Mutating an antibody Fv against a Bacteroidota phage protein

The target is a phage protein from Bacteroidota, possibly just one domain of it: MNIKLCYLYRDGANYKRYGKVVFENTSLLPLHKIGTAIIASLIEGEWFYAKKWNLPDLHFDKWDNEIDHDYHEYSGIEETEEQPTQGDISDFLKQISNEH

The starting Fv, with heavy (H:) and light (L:) chains each numbered sequentially: VH: QVQLVQSGAEVKKPGSSVKVSCKASGGSFDFSPFSWVRQAPGQGLEWMGWILPDFGFTNYAQKFQGRVIITADESSNTAYMELNSLKSEDTAVYYCAKHLISPKAFFKPSSFREDIIWGQGTMVTVSS VL: DIVLTQTPLSLPVSLGDQASISCRSSQSFLPRRGPTHVHWYLQKPGQSPKLLIYKTSNRASGVPDRFSGSGSGTDFTLKISRVEAEDLGVYFCSQEGPNGRETFGAGTKLELK

Every structure and effect on binding described here was computed, and none was measured.

Round 1 changed H:Pro109 to Met and L:Lys55 to Tyr. The proline lay against target Glu46 and Tyr74, while the lysine formed a salt bridge with Glu46 and hydrogen-bonded to the Glu44 backbone. Of the starting design and this variant, the predicted better binder was the starting design, by far. The variant could not be placed reliably on the target. Losing a positive charge beside those glutamates may have hurt, as may loosening CDR-H3.

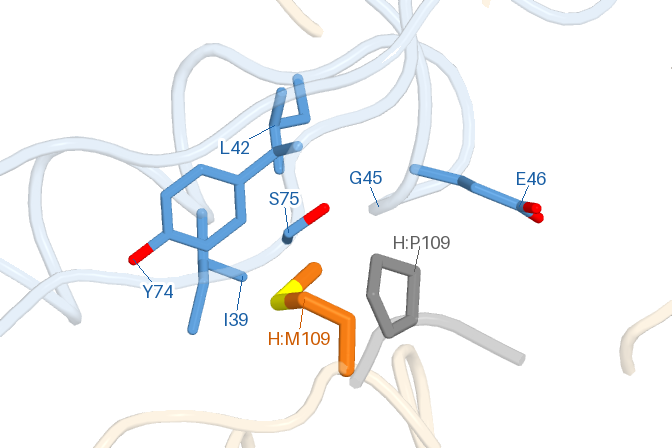
H:Pro109 to Met near target Glu46, Tyr74 and Ser75, with the old side chain gray, the new one orange and target residues blue. Here and below, any dashes link polar atoms that lie close in one sampled model; the description keeps to bonds found in a majority of the models.

Round 2 changed L:Gly34 to Pro and L:Glu96 to Ser. The glycine only grazed target His69 and Tyr71; the glutamate made a backbone hydrogen bond to target Glu44 but put like charges close together. The variant was expected to bind more tightly and became the parent sequence. L:Pro34 nestled against target Ile43, Trp47 and Tyr71, and L:Ser96 hardly reached Glu44. Filling a hydrophobic patch and relieving repulsion are both plausible reasons.

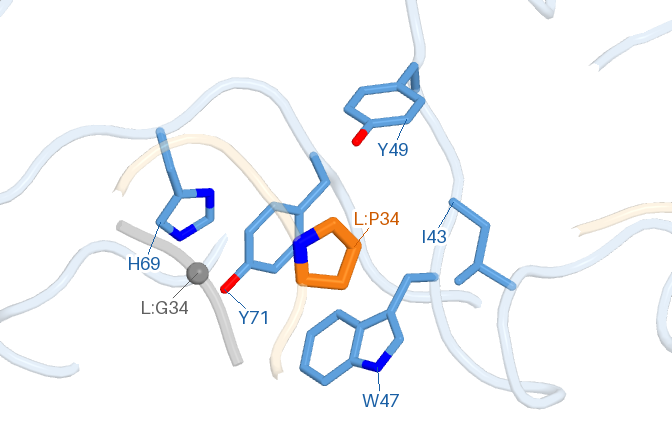
L:Gly34 to Pro among target Ile43, Trp47 and Tyr71.

Round 3 changed H:Phe57 to Asn and H:Phe106 to Thr. H:Phe57 rested on the target helix at Leu93, Lys94 and Ser97. H:Phe106 covered His32, Gly35, Thr36 and Ile39 on another helix and made a backbone hydrogen bond to target Tyr74. For predicted binding, the pair was strongly detrimental. The asparagine hydrogen-bonded to Ser97 and the Leu93 backbone, but the threonine lost Ile39 and Tyr74. The new polar bonds apparently could not replace the lost hydrophobic cover.

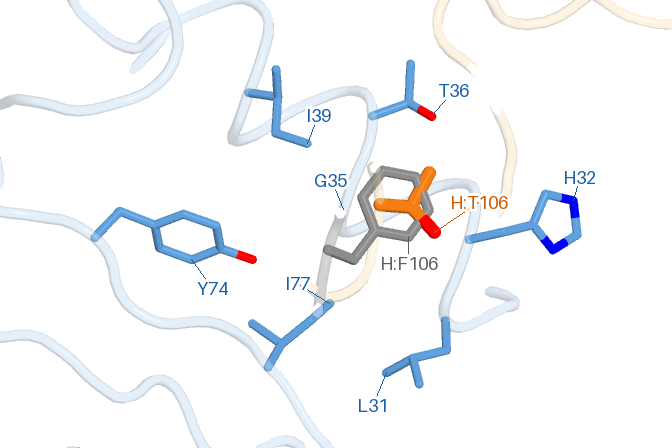
H:Phe106 to Thr beside target His32, Gly35, Thr36, Ile39 and Tyr74.

Round 4 changed H:Phe55 to Asn and L:His37 to Lys. The phenylalanine spanned target Leu29, Lys33, Ala37 and Leu93, and the histidine leaned on target Glu44. The parent sequence was predicted to be much the better binder of the two. The lysine stayed against Glu44, whereas the asparagine merely brushed Ala37. Vacating that largely nonpolar site was the likelier cause.

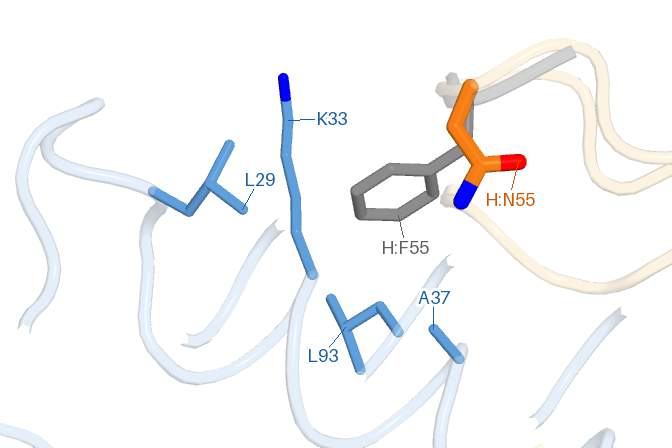
H:Phe55 to Asn among target Leu29, Lys33, Ala37 and Leu93.

Round 5 changed H:Phe57 to Gly and H:Phe106 to Leu, replacing the rings that lay on target Leu93 to Ser97 and on His32 to Ile39. The Fv was expected to bind less tightly. Glycine left the first helix almost untouched, and leucine kept the Tyr74 backbone bond but missed Ile39. Either gap could have accounted for the drop.

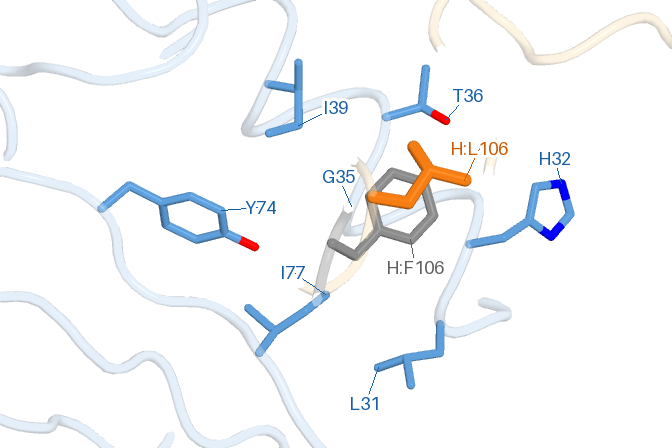
H:Phe106 to Leu near target His32, Thr36, Ile39 and Tyr74.

Round 6 paired H:Phe106 to Leu with L:Pro98 to Arg. The phenylalanine reached target Ile39, and the CDR-L3 proline touched target Ile43 and His100. This combination was modelled as detrimental to binding. Leucine again missed Ile39. The arginine added contact with target Glu99 and a hydrogen bond to the His100 backbone, but it came close to target Lys52, where repulsion may have offset those gains.

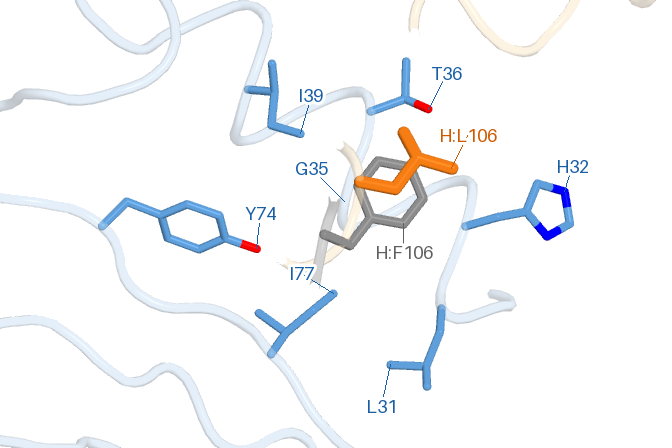
H:Phe106 to Leu with target Gly35, Thr36, Ile39 and Tyr74.

Round 7 changed H:Pro109 to Asp and L:Gly97 to Asp. In the parent sequence, the proline lay on the target strand at Tyr74 and Ser75, and the glycine skimmed target Leu42. Between parent and variant, the prediction favored the parent by a wide margin. Neither aspartate held a lasting contact, and H:Trp50 and H:Ile101 lost target Ala40. Extra negative charge probably suited poorly a surface already bearing Glu44 and Glu46, and both loops may have changed shape.

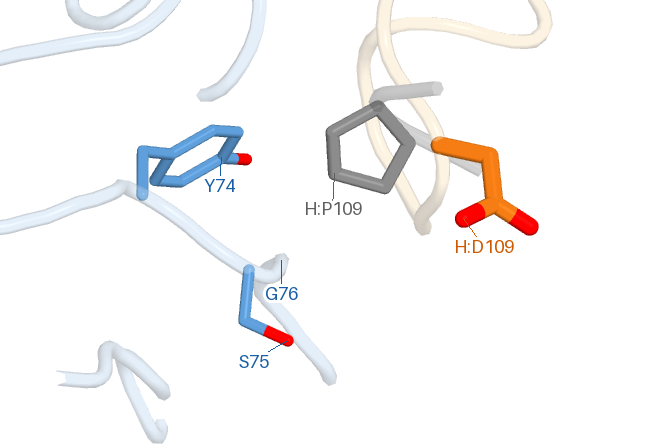
H:Pro109 to Asp by target Tyr74, Ser75 and Gly76.

Round 8 changed H:Phe31 to Leu and L:Ser96 to Arg. The phenylalanine touched target His32 and Lys33, while the serine had only slight contact with target Glu44. The variant was expected to bind about as tightly, and the parent sequence was kept. Leucine retained Lys33, and arginine scarcely reached Glu44. With no salt bridge formed, the positive charge seems to have added little.

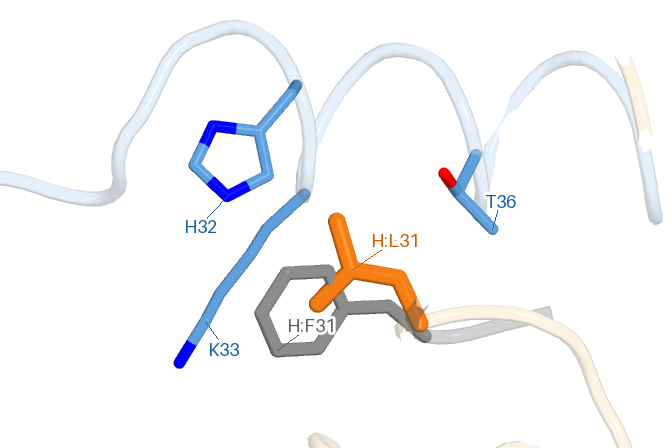
H:Phe31 to Leu beside target His32, Lys33 and Thr36.

Round 9 combined H:Phe31 to Leu with L:Pro98 to Leu, at the sites touching target His32 and Lys33, and target Ile43 and His100, respectively. The computed effect on binding was detrimental. H:Leu31 kept its contacts and L:Leu98 added target Tyr49 and Glu99, but neighboring L:Asn99 lost its hydrogen bonds to target Ser41 and the Ala40 backbone. Since H:Leu31 had seemed tolerated in round 8, suspicion fell on losing the proline, which may hold L:Asn99 in position.

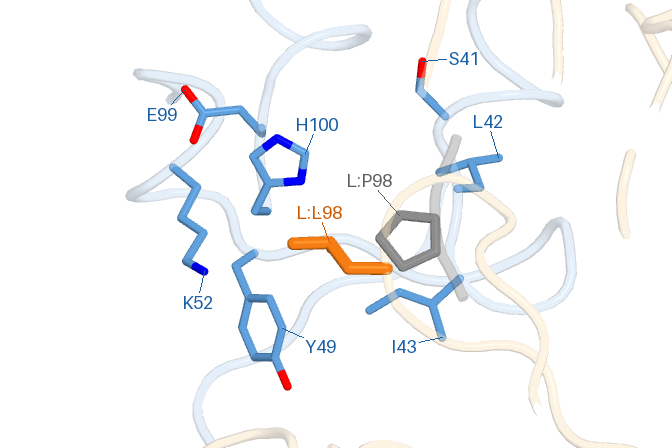
L:Pro98 to Leu near target Ile43, Tyr49, Glu99 and His100.

Round 10 changed H:Ser32 to Arg and L:Arg32 to His. The serine lightly touched target Thr36, and the arginine lay against target Trp63 and His69. The parent sequence was the far better predicted binder. No dependable binding geometry emerged for the variant, so contacts could not explain the result. A bulky arginine might have crowded the helix, or histidine might have served the acidic target loop less well.

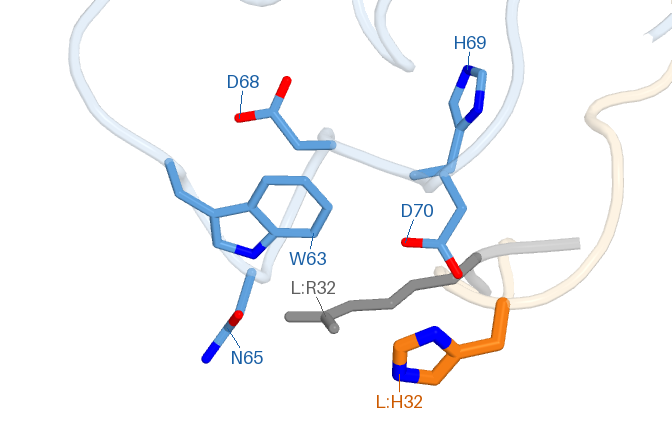
L:Arg32 to His by target Trp63, His69 and Asp70.

Round 11 changed H:Phe106 to Ile and L:His37 to Lys. The phenylalanine covered target His32, Gly35, Thr36 and Ile39, and the histidine met target Glu44. With these mutations, the Fv was expected to bind more tightly, and it became the parent sequence. Isoleucine gave up Thr36 but, unlike leucine or threonine, kept Ile39, along with the Tyr74 backbone bond. The lysine touched both Glu44 and Trp47, and L:Ser96 gained a backbone hydrogen bond to Glu44. Hydrophobic fit and complementary charge may both have helped. The lysine's presence here also pointed to H:Asn55 as the problem in round 4.

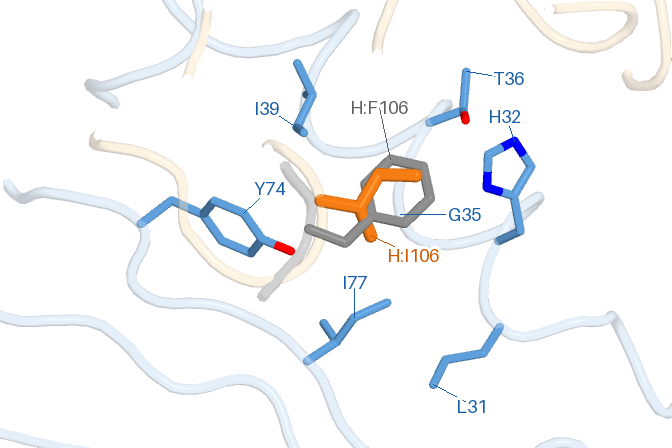
H:Phe106 to Ile beside target His32, Gly35, Ile39 and Tyr74.

Round 12 changed L:Arg33 to Leu and L:Pro34 to Met. The arginine only grazed target Tyr49 and Tyr71, while the proline sat against Ile43, Trp47 and Tyr71. The pair was predicted to be detrimental to binding. Leucine found target Gly12, Ile67 and His69, but methionine lost Ile43, L:Arg32 lost Trp63 and Asp70, and L:Pro35 lost Tyr71. CDR-L1 seems to have shifted, perhaps for want of the proline's rigidity.

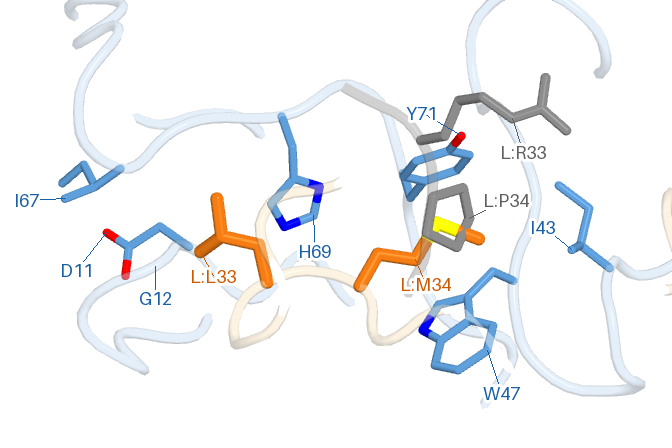
L:Arg33 to Leu and L:Pro34 to Met near target Ile43, Trp47, Ile67, His69 and Tyr71.

Round 13 changed H:Asp30 to Glu and H:Phe31 to Asn. The aspartate had no persistent target contact, and the phenylalanine touched target His32, Lys33 and Thr36. Neither variant nor parent sequence was clearly the better predicted binder, so the parent stayed. The glutamate was no more engaged, and asparagine retained only Thr36. As in round 8, this ring appeared to contribute little.

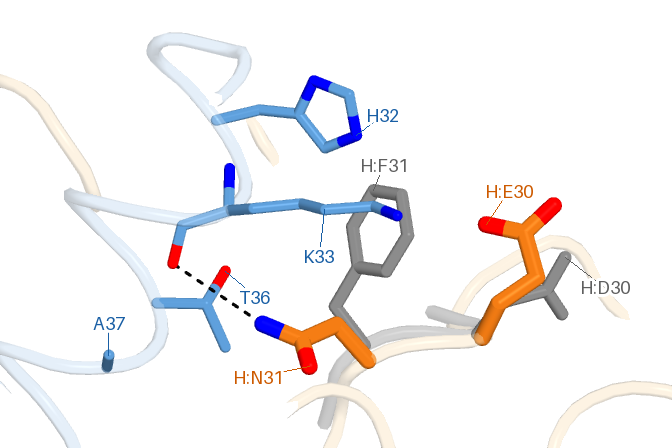
H:Asp30 to Glu and H:Phe31 to Asn near target His32, Lys33 and Thr36.

Round 14 changed H:Phe107 to Leu and L:Pro34 to Thr. The phenylalanine touched target Leu31, and the proline met target Ile43, Trp47 and Tyr71. The variant was expected to bind less tightly. Leucine kept Leu31 and added packing and a backbone hydrogen bond with target Ile77, but threonine retained only Trp47, and H:Asp54 lost its salt bridge to target Lys33. Replacing the proline again looked the likelier cause, though it was never tested alone.

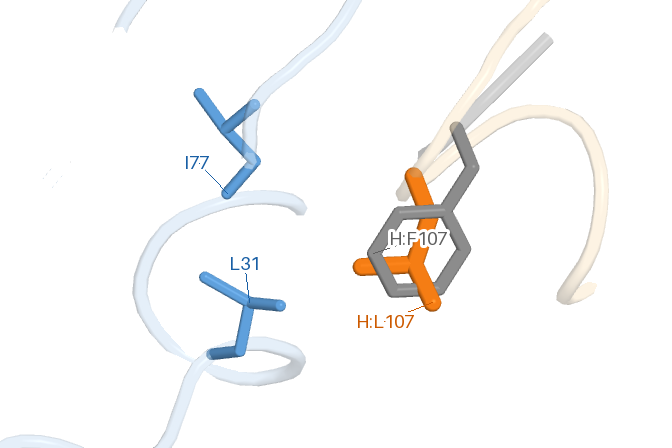
H:Phe107 to Leu beside target Leu31 and Ile77.

The best design overall came from round 11, carrying L:Gly34 to Pro, L:Glu96 to Ser, H:Phe106 to Ile and L:His37 to Lys. It was predicted to bind far better than the starting Fv, with moderate confidence in the modelled interface.

Its sequence: VH: QVQLVQSGAEVKKPGSSVKVSCKASGGSFDFSPFSWVRQAPGQGLEWMGWILPDFGFTNYAQKFQGRVIITADESSNTAYMELNSLKSEDTAVYYCAKHLISPKAIFKPSSFREDIIWGQGTMVTVSS VL: DIVLTQTPLSLPVSLGDQASISCRSSQSFLPRRPPTKVHWYLQKPGQSPKLLIYKTSNRASGVPDRFSGSGSGTDFTLKISRVEAEDLGVYFCSQSGPNGRETFGAGTKLELK

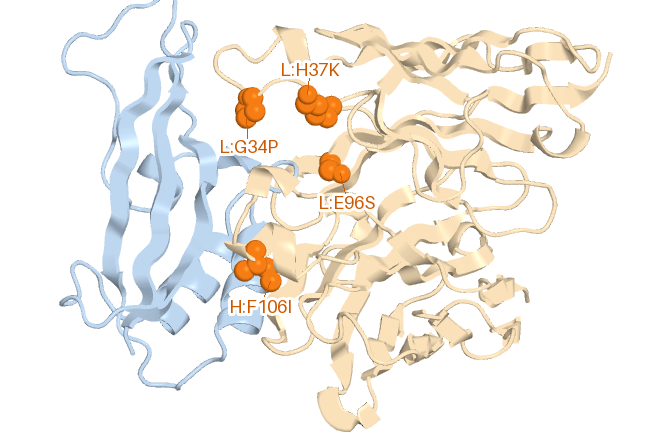
The final complex, with the target pale blue, the binder pale orange and side chains that differ from the start as orange spheres.

Because mutations came in pairs, preferences at single positions remain inferences. On the target's helices, the predictions favored hydrophobic cover: aromatic rings at H:55 and H:57 around target Leu93, and a side chain at H:106 that reaches Ile39 while its backbone bonds to Tyr74, as isoleucine did. Around target Glu44 and Glu46, they favored lysines at L:37 and L:55 and no acid at L:96. They also favored proline at L:34 against target Ile43, Trp47 and Tyr71, at H:109 against Tyr74 and Ser75, and at L:98 beside the hydrogen bonds of L:Asn99. H:31 appeared tolerant. The changes they disfavored were small or polar replacements for the helix-covering rings, added negative charge near the glutamates, and giving up those prolines, even when the replacement touched more of the target.